# Side-chain replacements in a minibinder for class B sortase

The target was a class B sortase, one of the bacterial enzymes that attach proteins to the cell wall.

Target sequence, possibly a single domain: MSTPDEPEYYLRRAFDKTSSQSRTPFVGAGSTIDSDLFIVYGHNMKNNTMFGTLDDYASKAFWEETPPLLFTTTTEYREYEIFAALKTRILYQDEPGYRWYYQAGDLTEKAFNELVSYLSENALYDTGITPSYGEQITILSTCSYQEDNGRFLIAARRIHTDTE

Starting 80-residue minibinder: SEEEEEFLAELESSETKEEVKAVMEKAMDFLGFSDEDKEITIETLEHQINNLEDDISEDEALAVMKERAKNFIKIVFAFQ

Backbone model:
């Protein structure tokens, strides 16, 4: 069995790094890890162990104490600074509303601004950080959270890359 | 894997949006995705492709859809 080129276990601050045979998080369709926005979804929903710490970010004090997210690929070591933590939902098909998950991929300035406004306006607290168009964003989403297709999100902007 | 290669080949031979979606659903079923995760995936891709059709031809949009679906399949199999 070949080794994955882009293993998710390198997203250290957001995921348990242990060598588990359980299902791993996945990157949403329509994007790659080099897109303007990529979204990482939790997997293994029975016990929520892969994303058991994401909702700790509901506390501003926890966020203030946590270093940047680390994301490691075969060629890069990236750092992402969290700028929003929020509760949201996956909407029913005919339900009106903004669908943050549709935005995965490369973004126009208009779409970028709509996304950042949505994330900031719905954030549980003010981080004082607002990404500028041109900065890469990642969103980490729990699997089903609470009732009614709920999700806990943390959104982060890329601030540093060490290339190997 | 042999299964990944079979899904990619089926995807390459797809000629409609519906065929592309069906291959993606088969691959996600093979990998044990929940119904919600399959729905998010398909709806997101379809929405993005429908938006491109305002700016590019249907044939070009289908080609983009197939490319994004191939990338998705490769990524999710790599994480296994």
């Amino acid at each position: 069995m070949s080794t994955p080129d882009e293993p998710e276990y390198y997203l250290r601050r957001a995921f348990d790094k242990t060598s588990s045979q359980s299902r791993t998080p996945f990157v949403g369709a329509g994007s790659t890890i080099d897109s303007d926005l990529f979204i990482v979804y939790g997997h293994n929903m029975k016990n929520n162990t892969m994303f058991g710490t994401l909702d700790d970010y509901a506390s501003k004090a926890f966020w203030e104490e946590t270093p940047p997210l680390l994301f490691t690929t075969t060629t890069e070591y990236r750092e992402y600074e969290i700028f929003a933590a929020l509760k949201t939902r996956i909407l029913y098909q005919d339900e009106p509303g903004y669908r943050w998950y549709y935005q995965a991929g490369d973004l126009t300035e208009k779409a970028f601004n709509e996304l950042v406004s949505y994330l900031s306006e719905n954030a549980l607290y003010d981080t004082g950080i607002t990404p500028s168009y041109g900065e890469q964003i990642t969103i980490l989403s729990t699997c089903s959270y609470q009732e009614d297709n709920g999700r806990f999100l943390i959104a982060a902007r890329r601030i540093h890359t060490d290339t190997e | 894997s042999e299964e990944e290669e079979e899904f990619l080949a089926e995807l390459e031979s797809s000629e409609t949006k519906e065929e592309v979606k069906a291959v993606m659903e088969k691959a996600m079923d093979f990998l044990g995705f929940s119904d919600e995760d399959k729905e998010i995936t398909i709806e997101t891709l379809e929405h993005q492709i429908n938006n491109l059709e305002d700016d590019i031809s249907e044939d070009e949009a289908l080609a983009v859809m197939k490319e994004r679906a191939k990338n998705f399949i490769k990524i999710v199999f790599a994480f296994q």

The site on the target combined a loop from Arg23 to Thr32, a helix bearing Tyr101 and Tyr102, and nearby residues including Tyr41, His43, Ile90 and Arg151. All structures here were predicted, and the binding outcomes were computed from them rather than measured. Each step modified the reference, the best design up to then, and was compared with it.

## Step 1: E36D+T44V

In the binder's third helix, Glu36 touched target Ile90, hydrogen-bonded to Ser144 and formed a salt bridge with Arg151. Binder Thr44 bonded to the backbone of target Tyr101 and lay against Tyr102. The pair ranked better and became the reference. Asp36 only grazed target Ser144 and Arg151, while Val44 packed against Tyr101. A nonpolar valine may suit this aromatic neighbor, but neither replacement was tested alone.

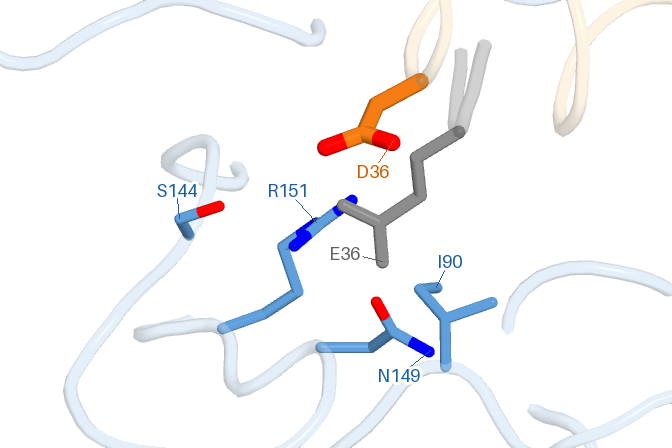
E36D near target Ile90, Ser144 and Arg151, with the old side chain gray, the new one orange and target residues blue. In every panel, a dashed line is a polar contact in that particular model; some don't hold up in repeat predictions, and the text doesn't count them.

## Step 2: Q48K

Binder Gln48, in the same helix, touched target Gly30 and hydrogen-bonded to the Ala104 backbone. Lysine was predicted to bind far worse. It left Gly30 but bonded to the backbones of both Tyr102 and Ala104, so the contacts explained little. Perhaps a charge fitted this spot less well than a neutral amide.

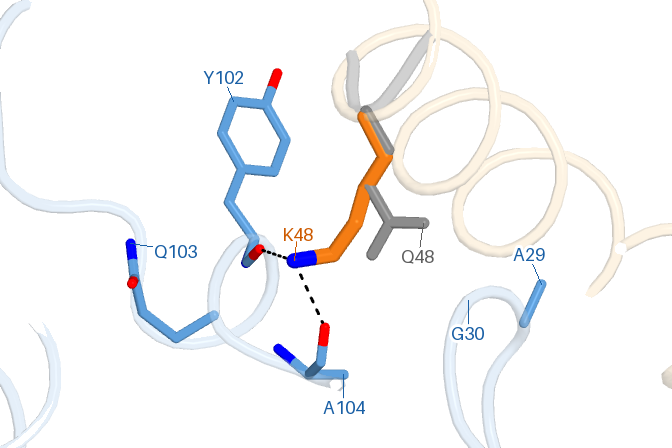
Q48K beside target Gly30, Tyr102 and Ala104.

## Step 3: V44E

Binder Val44 rested against target Tyr101. With glutamate, the design was far less likely to bind, by the model. No reliable pose emerged, plausibly because burying a carboxylate beside an aromatic ring is costly.

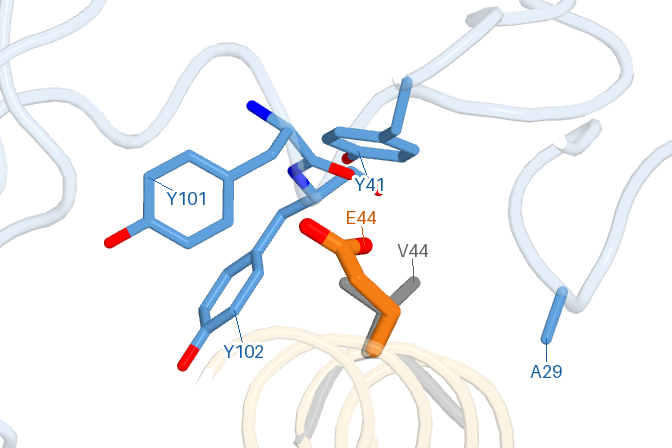
V44E laid onto the reference pose, near target Tyr41, Tyr101 and Tyr102.

## Step 4: D37P

Binder Asp37, early in the third helix, lay against target Phe26. Proline was predicted to diminish binding. It kept that contact and binder Asp36 gained a salt bridge to target Arg151, but the pose shifted and binder Ile40 lost target Tyr101. Proline's rigid ring may have disturbed how the helix sat.

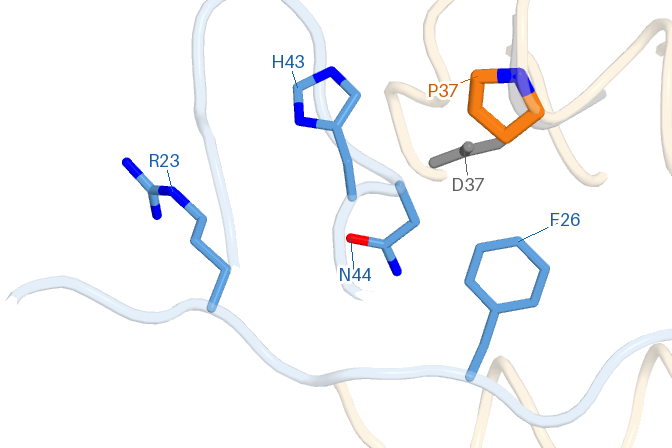
D37P with target Arg23, Phe26 and His43.

## Step 5: Q48S

Serine replaced binder Gln48, which spanned target Gly30 and the Ala104 backbone. The variant ranked far worse. Its placement was uncertain, and serine was probably too short to reach. Together with lysine, this suggested that both length and neutrality mattered.

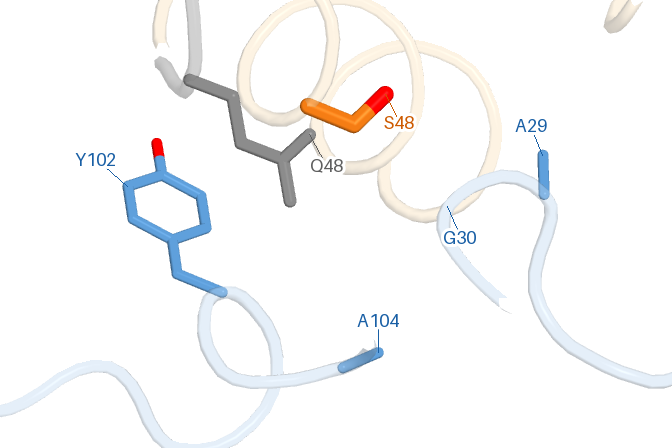
Q48S near target Gly30, Tyr102 and Ala104.

## Step 6: E43D+R68S

Binder Glu43, in the third helix, both packed against and hydrogen-bonded to target Tyr102, whereas binder Arg68, in the fourth, only brushed target Gly30. Together the replacements were predicted to be very harmful. The model found no dependable pose. The shorter aspartate may have fallen short of Tyr102, though the pairing left the cause open.

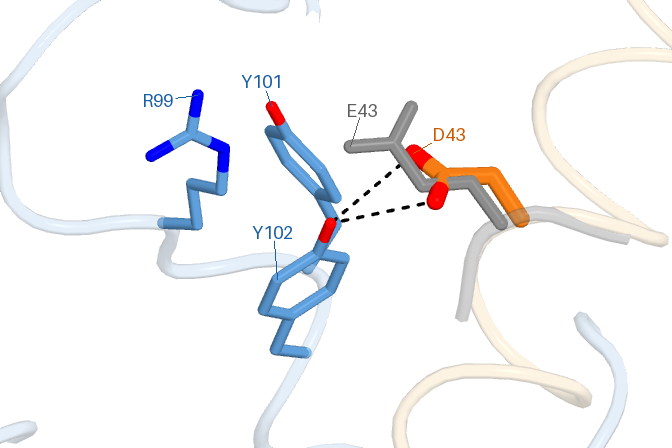
E43D near target Arg99, Tyr101 and Tyr102.

## Step 7: R68E

This replacement reversed the charge of binder Arg68, at the fringe of target Gly30. The ranking was essentially unchanged, and the reference stayed. Glu68 just skimmed target Gly30 and Ser31. Such tolerance suggested a peripheral position and made E43D the likelier cause in step 6.

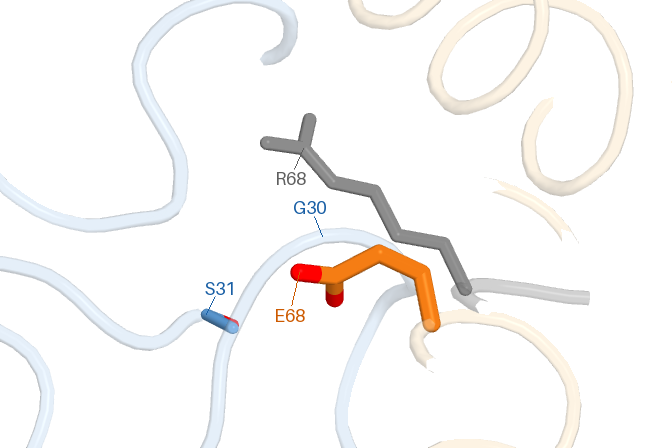
R68E beside target Gly30 and Ser31.

## Step 8: E43Y

Tyrosine took the place of binder Glu43, the hydrogen-bonding partner of target Tyr102. Predicted binding diminished sharply. The binder could not be placed with confidence. As with aspartate, the loss of glutamate's particular combination of reach and carboxylate may have been responsible.

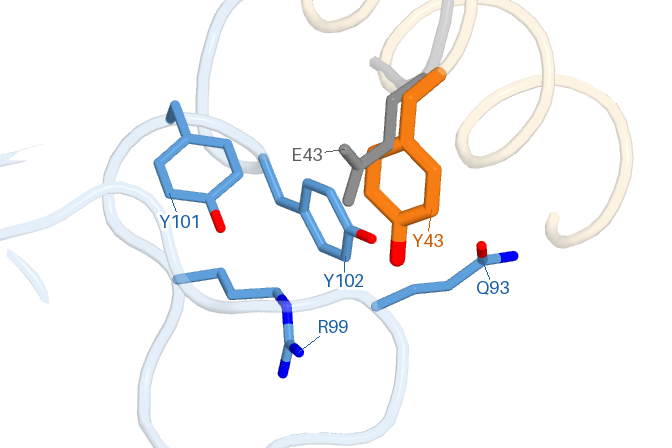
E43Y laid onto the reference pose, near target Gln93, Arg99, Tyr101 and Tyr102.

## Step 9: H47Y

One helical turn along, binder His47 also leaned on target Tyr102. Tyrosine was predicted to boost binding and was carried forward. Tyr47 kept the same partner, and its larger ring probably covered it better. Binder Gln48 lost target Gly30, so that contact appeared dispensable.

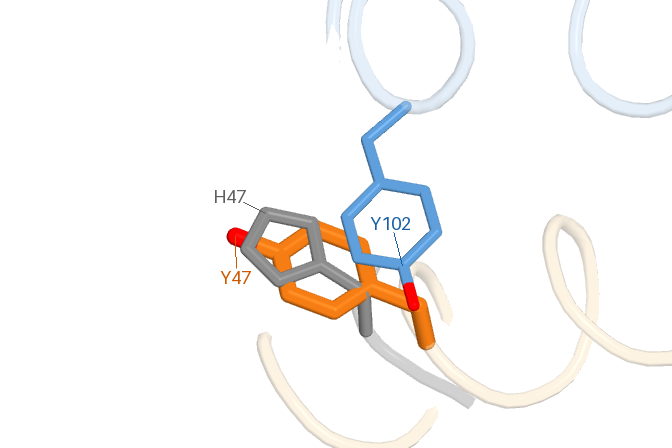
H47Y against target Tyr102.

## Step 10: I75V

In the fourth helix, binder Ile75 nestled against target Val27 and Thr32. The valine variant ranked worse. It held Val27 but lost Thr32, suggesting that isoleucine's extra carbon helped fill the space along this loop.

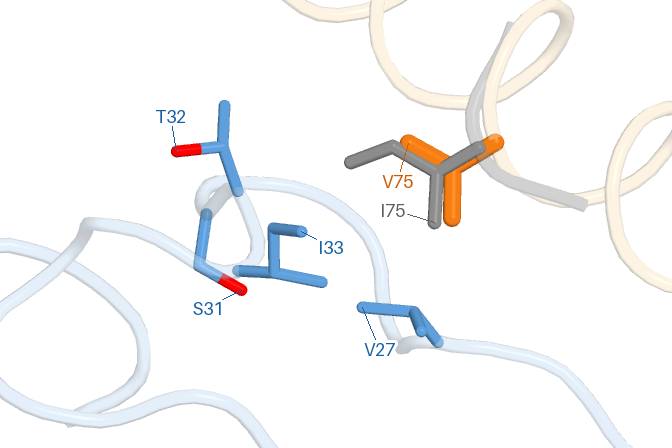
I75V with target Val27, Ser31 and Thr32.

## Step 11: I75S

Binder Ile75, the partner of target Val27 and Thr32, next became serine. This design was less likely to bind, by the model. Ser75 scarcely reached Val27 and the pose moved. Both smaller residues thus pointed to a preference for nonpolar bulk.

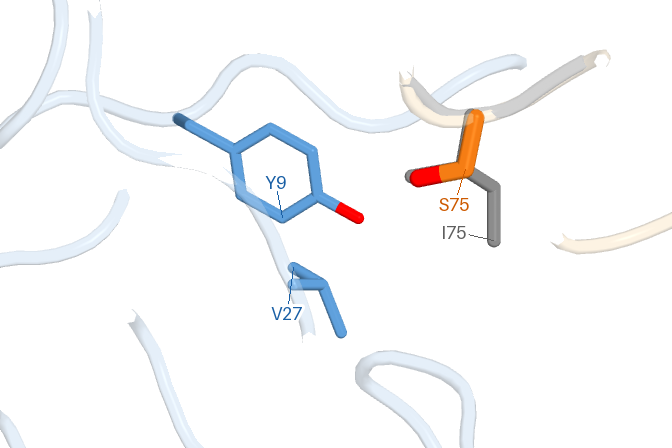
I75S near target Tyr9 and Val27, with the old binder laid onto the new pose.

## Step 12: L31F+I40T

Binder Leu31, in the second helix, had no consistent target contact, while binder Ile40, in the third, sat among target Tyr41, Ile90 and Tyr101. The combination was predicted to bind much worse. Phe31 merely grazed target Arg23 and Thr24, and Thr40 retained only Ile90. A smaller, polar residue in that hydrophobic cluster was the likelier cause, although it was not isolated.

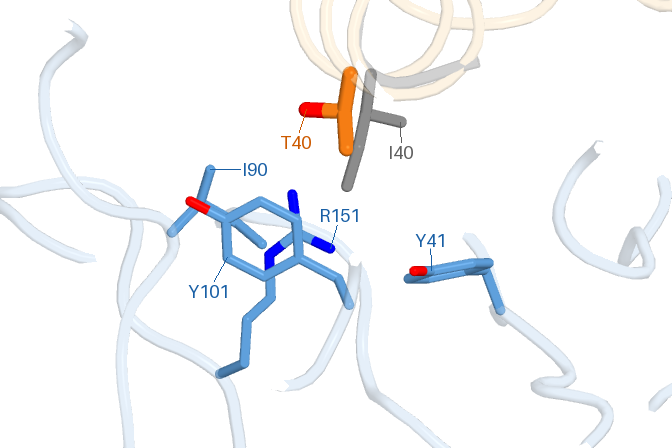
I40T among target Tyr41, Ile90 and Tyr101.

## Step 13: S34M

Binder Ser34, in the loop before the third helix, made glancing contact with target Arg23. Methionine was predicted to be helpful, giving a new reference. Met34 packed against target His43, and binder Asp37 gained a hydrogen bond to the same histidine. The long, flexible side chain apparently reached surface that serine could not.

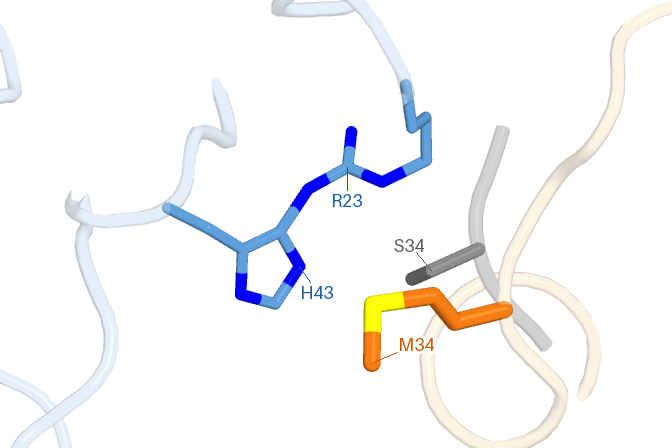
S34M near target Arg23 and His43.

## Step 14: F33L

Next door, binder Phe33 lay against target Phe26. Leucine was predicted to be harmless but no better, so it was not kept. It preserved the contact, suggesting that nonpolar packing sufficed without an aromatic ring.

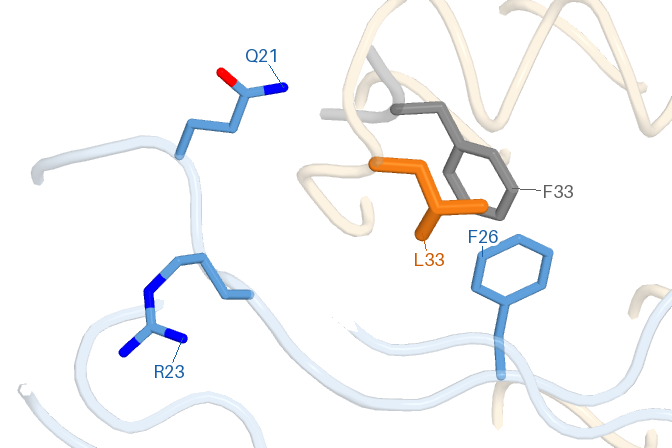
F33L beside target Arg23 and Phe26.

## Step 15: D37E+F79L

Binder Asp37 formed a salt bridge with target Arg23, touched Phe26 and hydrogen-bonded to His43. Binder Phe79, in the fourth helix, packed against target Val27 and Phe71. The double replacement ranked far worse. Glu37 kept Phe26 and His43 but lost the salt bridge, and binder Met34 came away from His43. Leu79 moved to target Glu8, Arg12 and Phe26. Either disruption could have contributed.

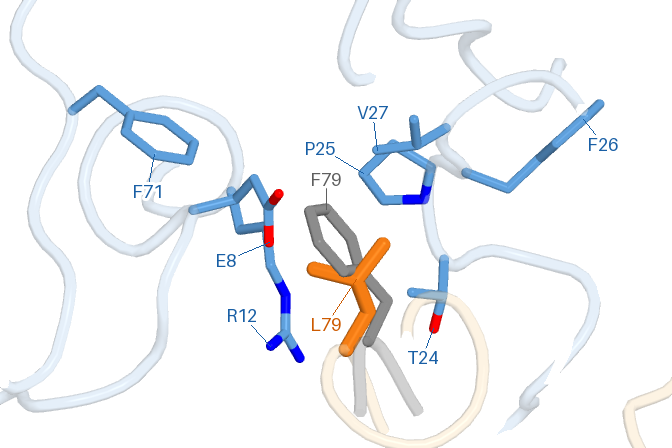
F79L near target Glu8, Arg12, Phe26, Val27 and Phe71.

## Step 16: M34W+F72M

Binder Met34 touched target His43, and binder Phe72, in the fourth helix, covered target Gly28 and Ala29. By the model, the variant was much less likely to bind. Trp34 contacted target Arg23, His43 and Met45, Met72 met Phe26 and Ala29, and the pose shifted. Tryptophan may have been too bulky, or the flat ring at 72 may have been missed.

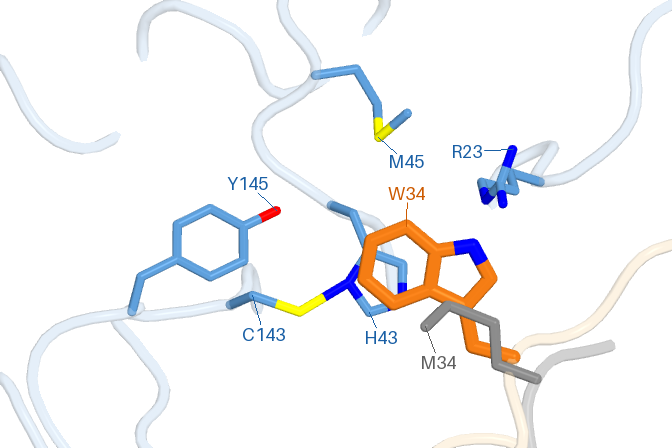
M34W among target Arg23, His43 and Met45.

## Step 17: F79L

Here binder Phe79, which lay against target Val27 and Phe71, was replaced alone. The leucine variant was predicted to bind worse. Leu79 traded both partners for target Phe26, probably lacking the ring's reach. The decline was smaller than in step 15, implying that D37E had added harm there.

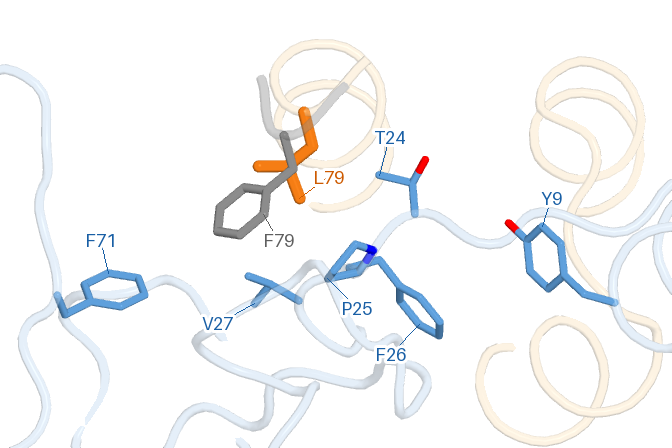
F79L with target Phe26, Val27 and Phe71.

## What the target wanted from a binder

The best design came from step 13, carried E36D+T44V+H47Y+S34M, and ranked far better than the start, with a confidently predicted interface.

Final sequence: SEEEEEFLAELESSETKEEVKAVMEKAMDFLGFMDDDKEITIEVLEYQINNLEDDISEDEALAVMKERAKNFIKIVFAFQ

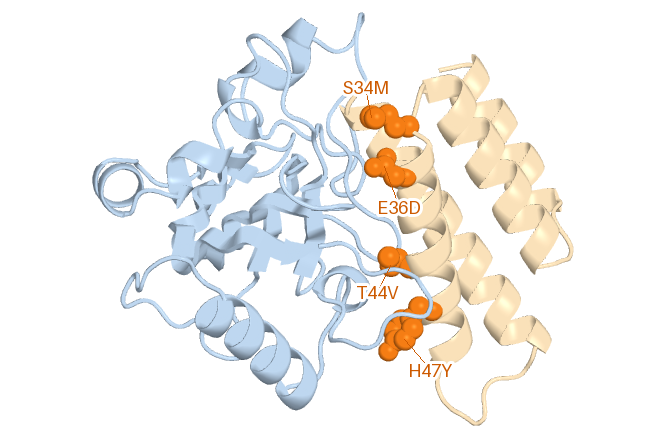
The final complex, with the target pale blue, the binder pale orange and side chains that differ from the start as orange spheres.

Along the binder's third helix, the predictions favored nonpolar Ile40 and Val44 against target Tyr101, Glu43 and aromatic Tyr47 against target Tyr102, and a long, neutral Gln48 reaching the target's Ala104 backbone. Short acidic residues, Asp36 and Asp37, paired with target Arg151 and Arg23, respectively, in the final model. In the preceding binder loop, flexible Met34 suited target His43, and either phenylalanine or leucine at 33 suited target Phe26.

On the binder's fourth helix, the predictions favored bulky hydrophobic Ile75 and Phe79 around target Val27, while position 68 tolerated either charge. They disfavored glutamate at 44, lysine or serine at 48, tyrosine at 43, proline at 37 and smaller residues at 75 or 79. The evidence against shrinking Ile40 or Glu43, lengthening Asp37, enlarging Met34 or replacing Phe72 was less direct, because it came from paired replacements.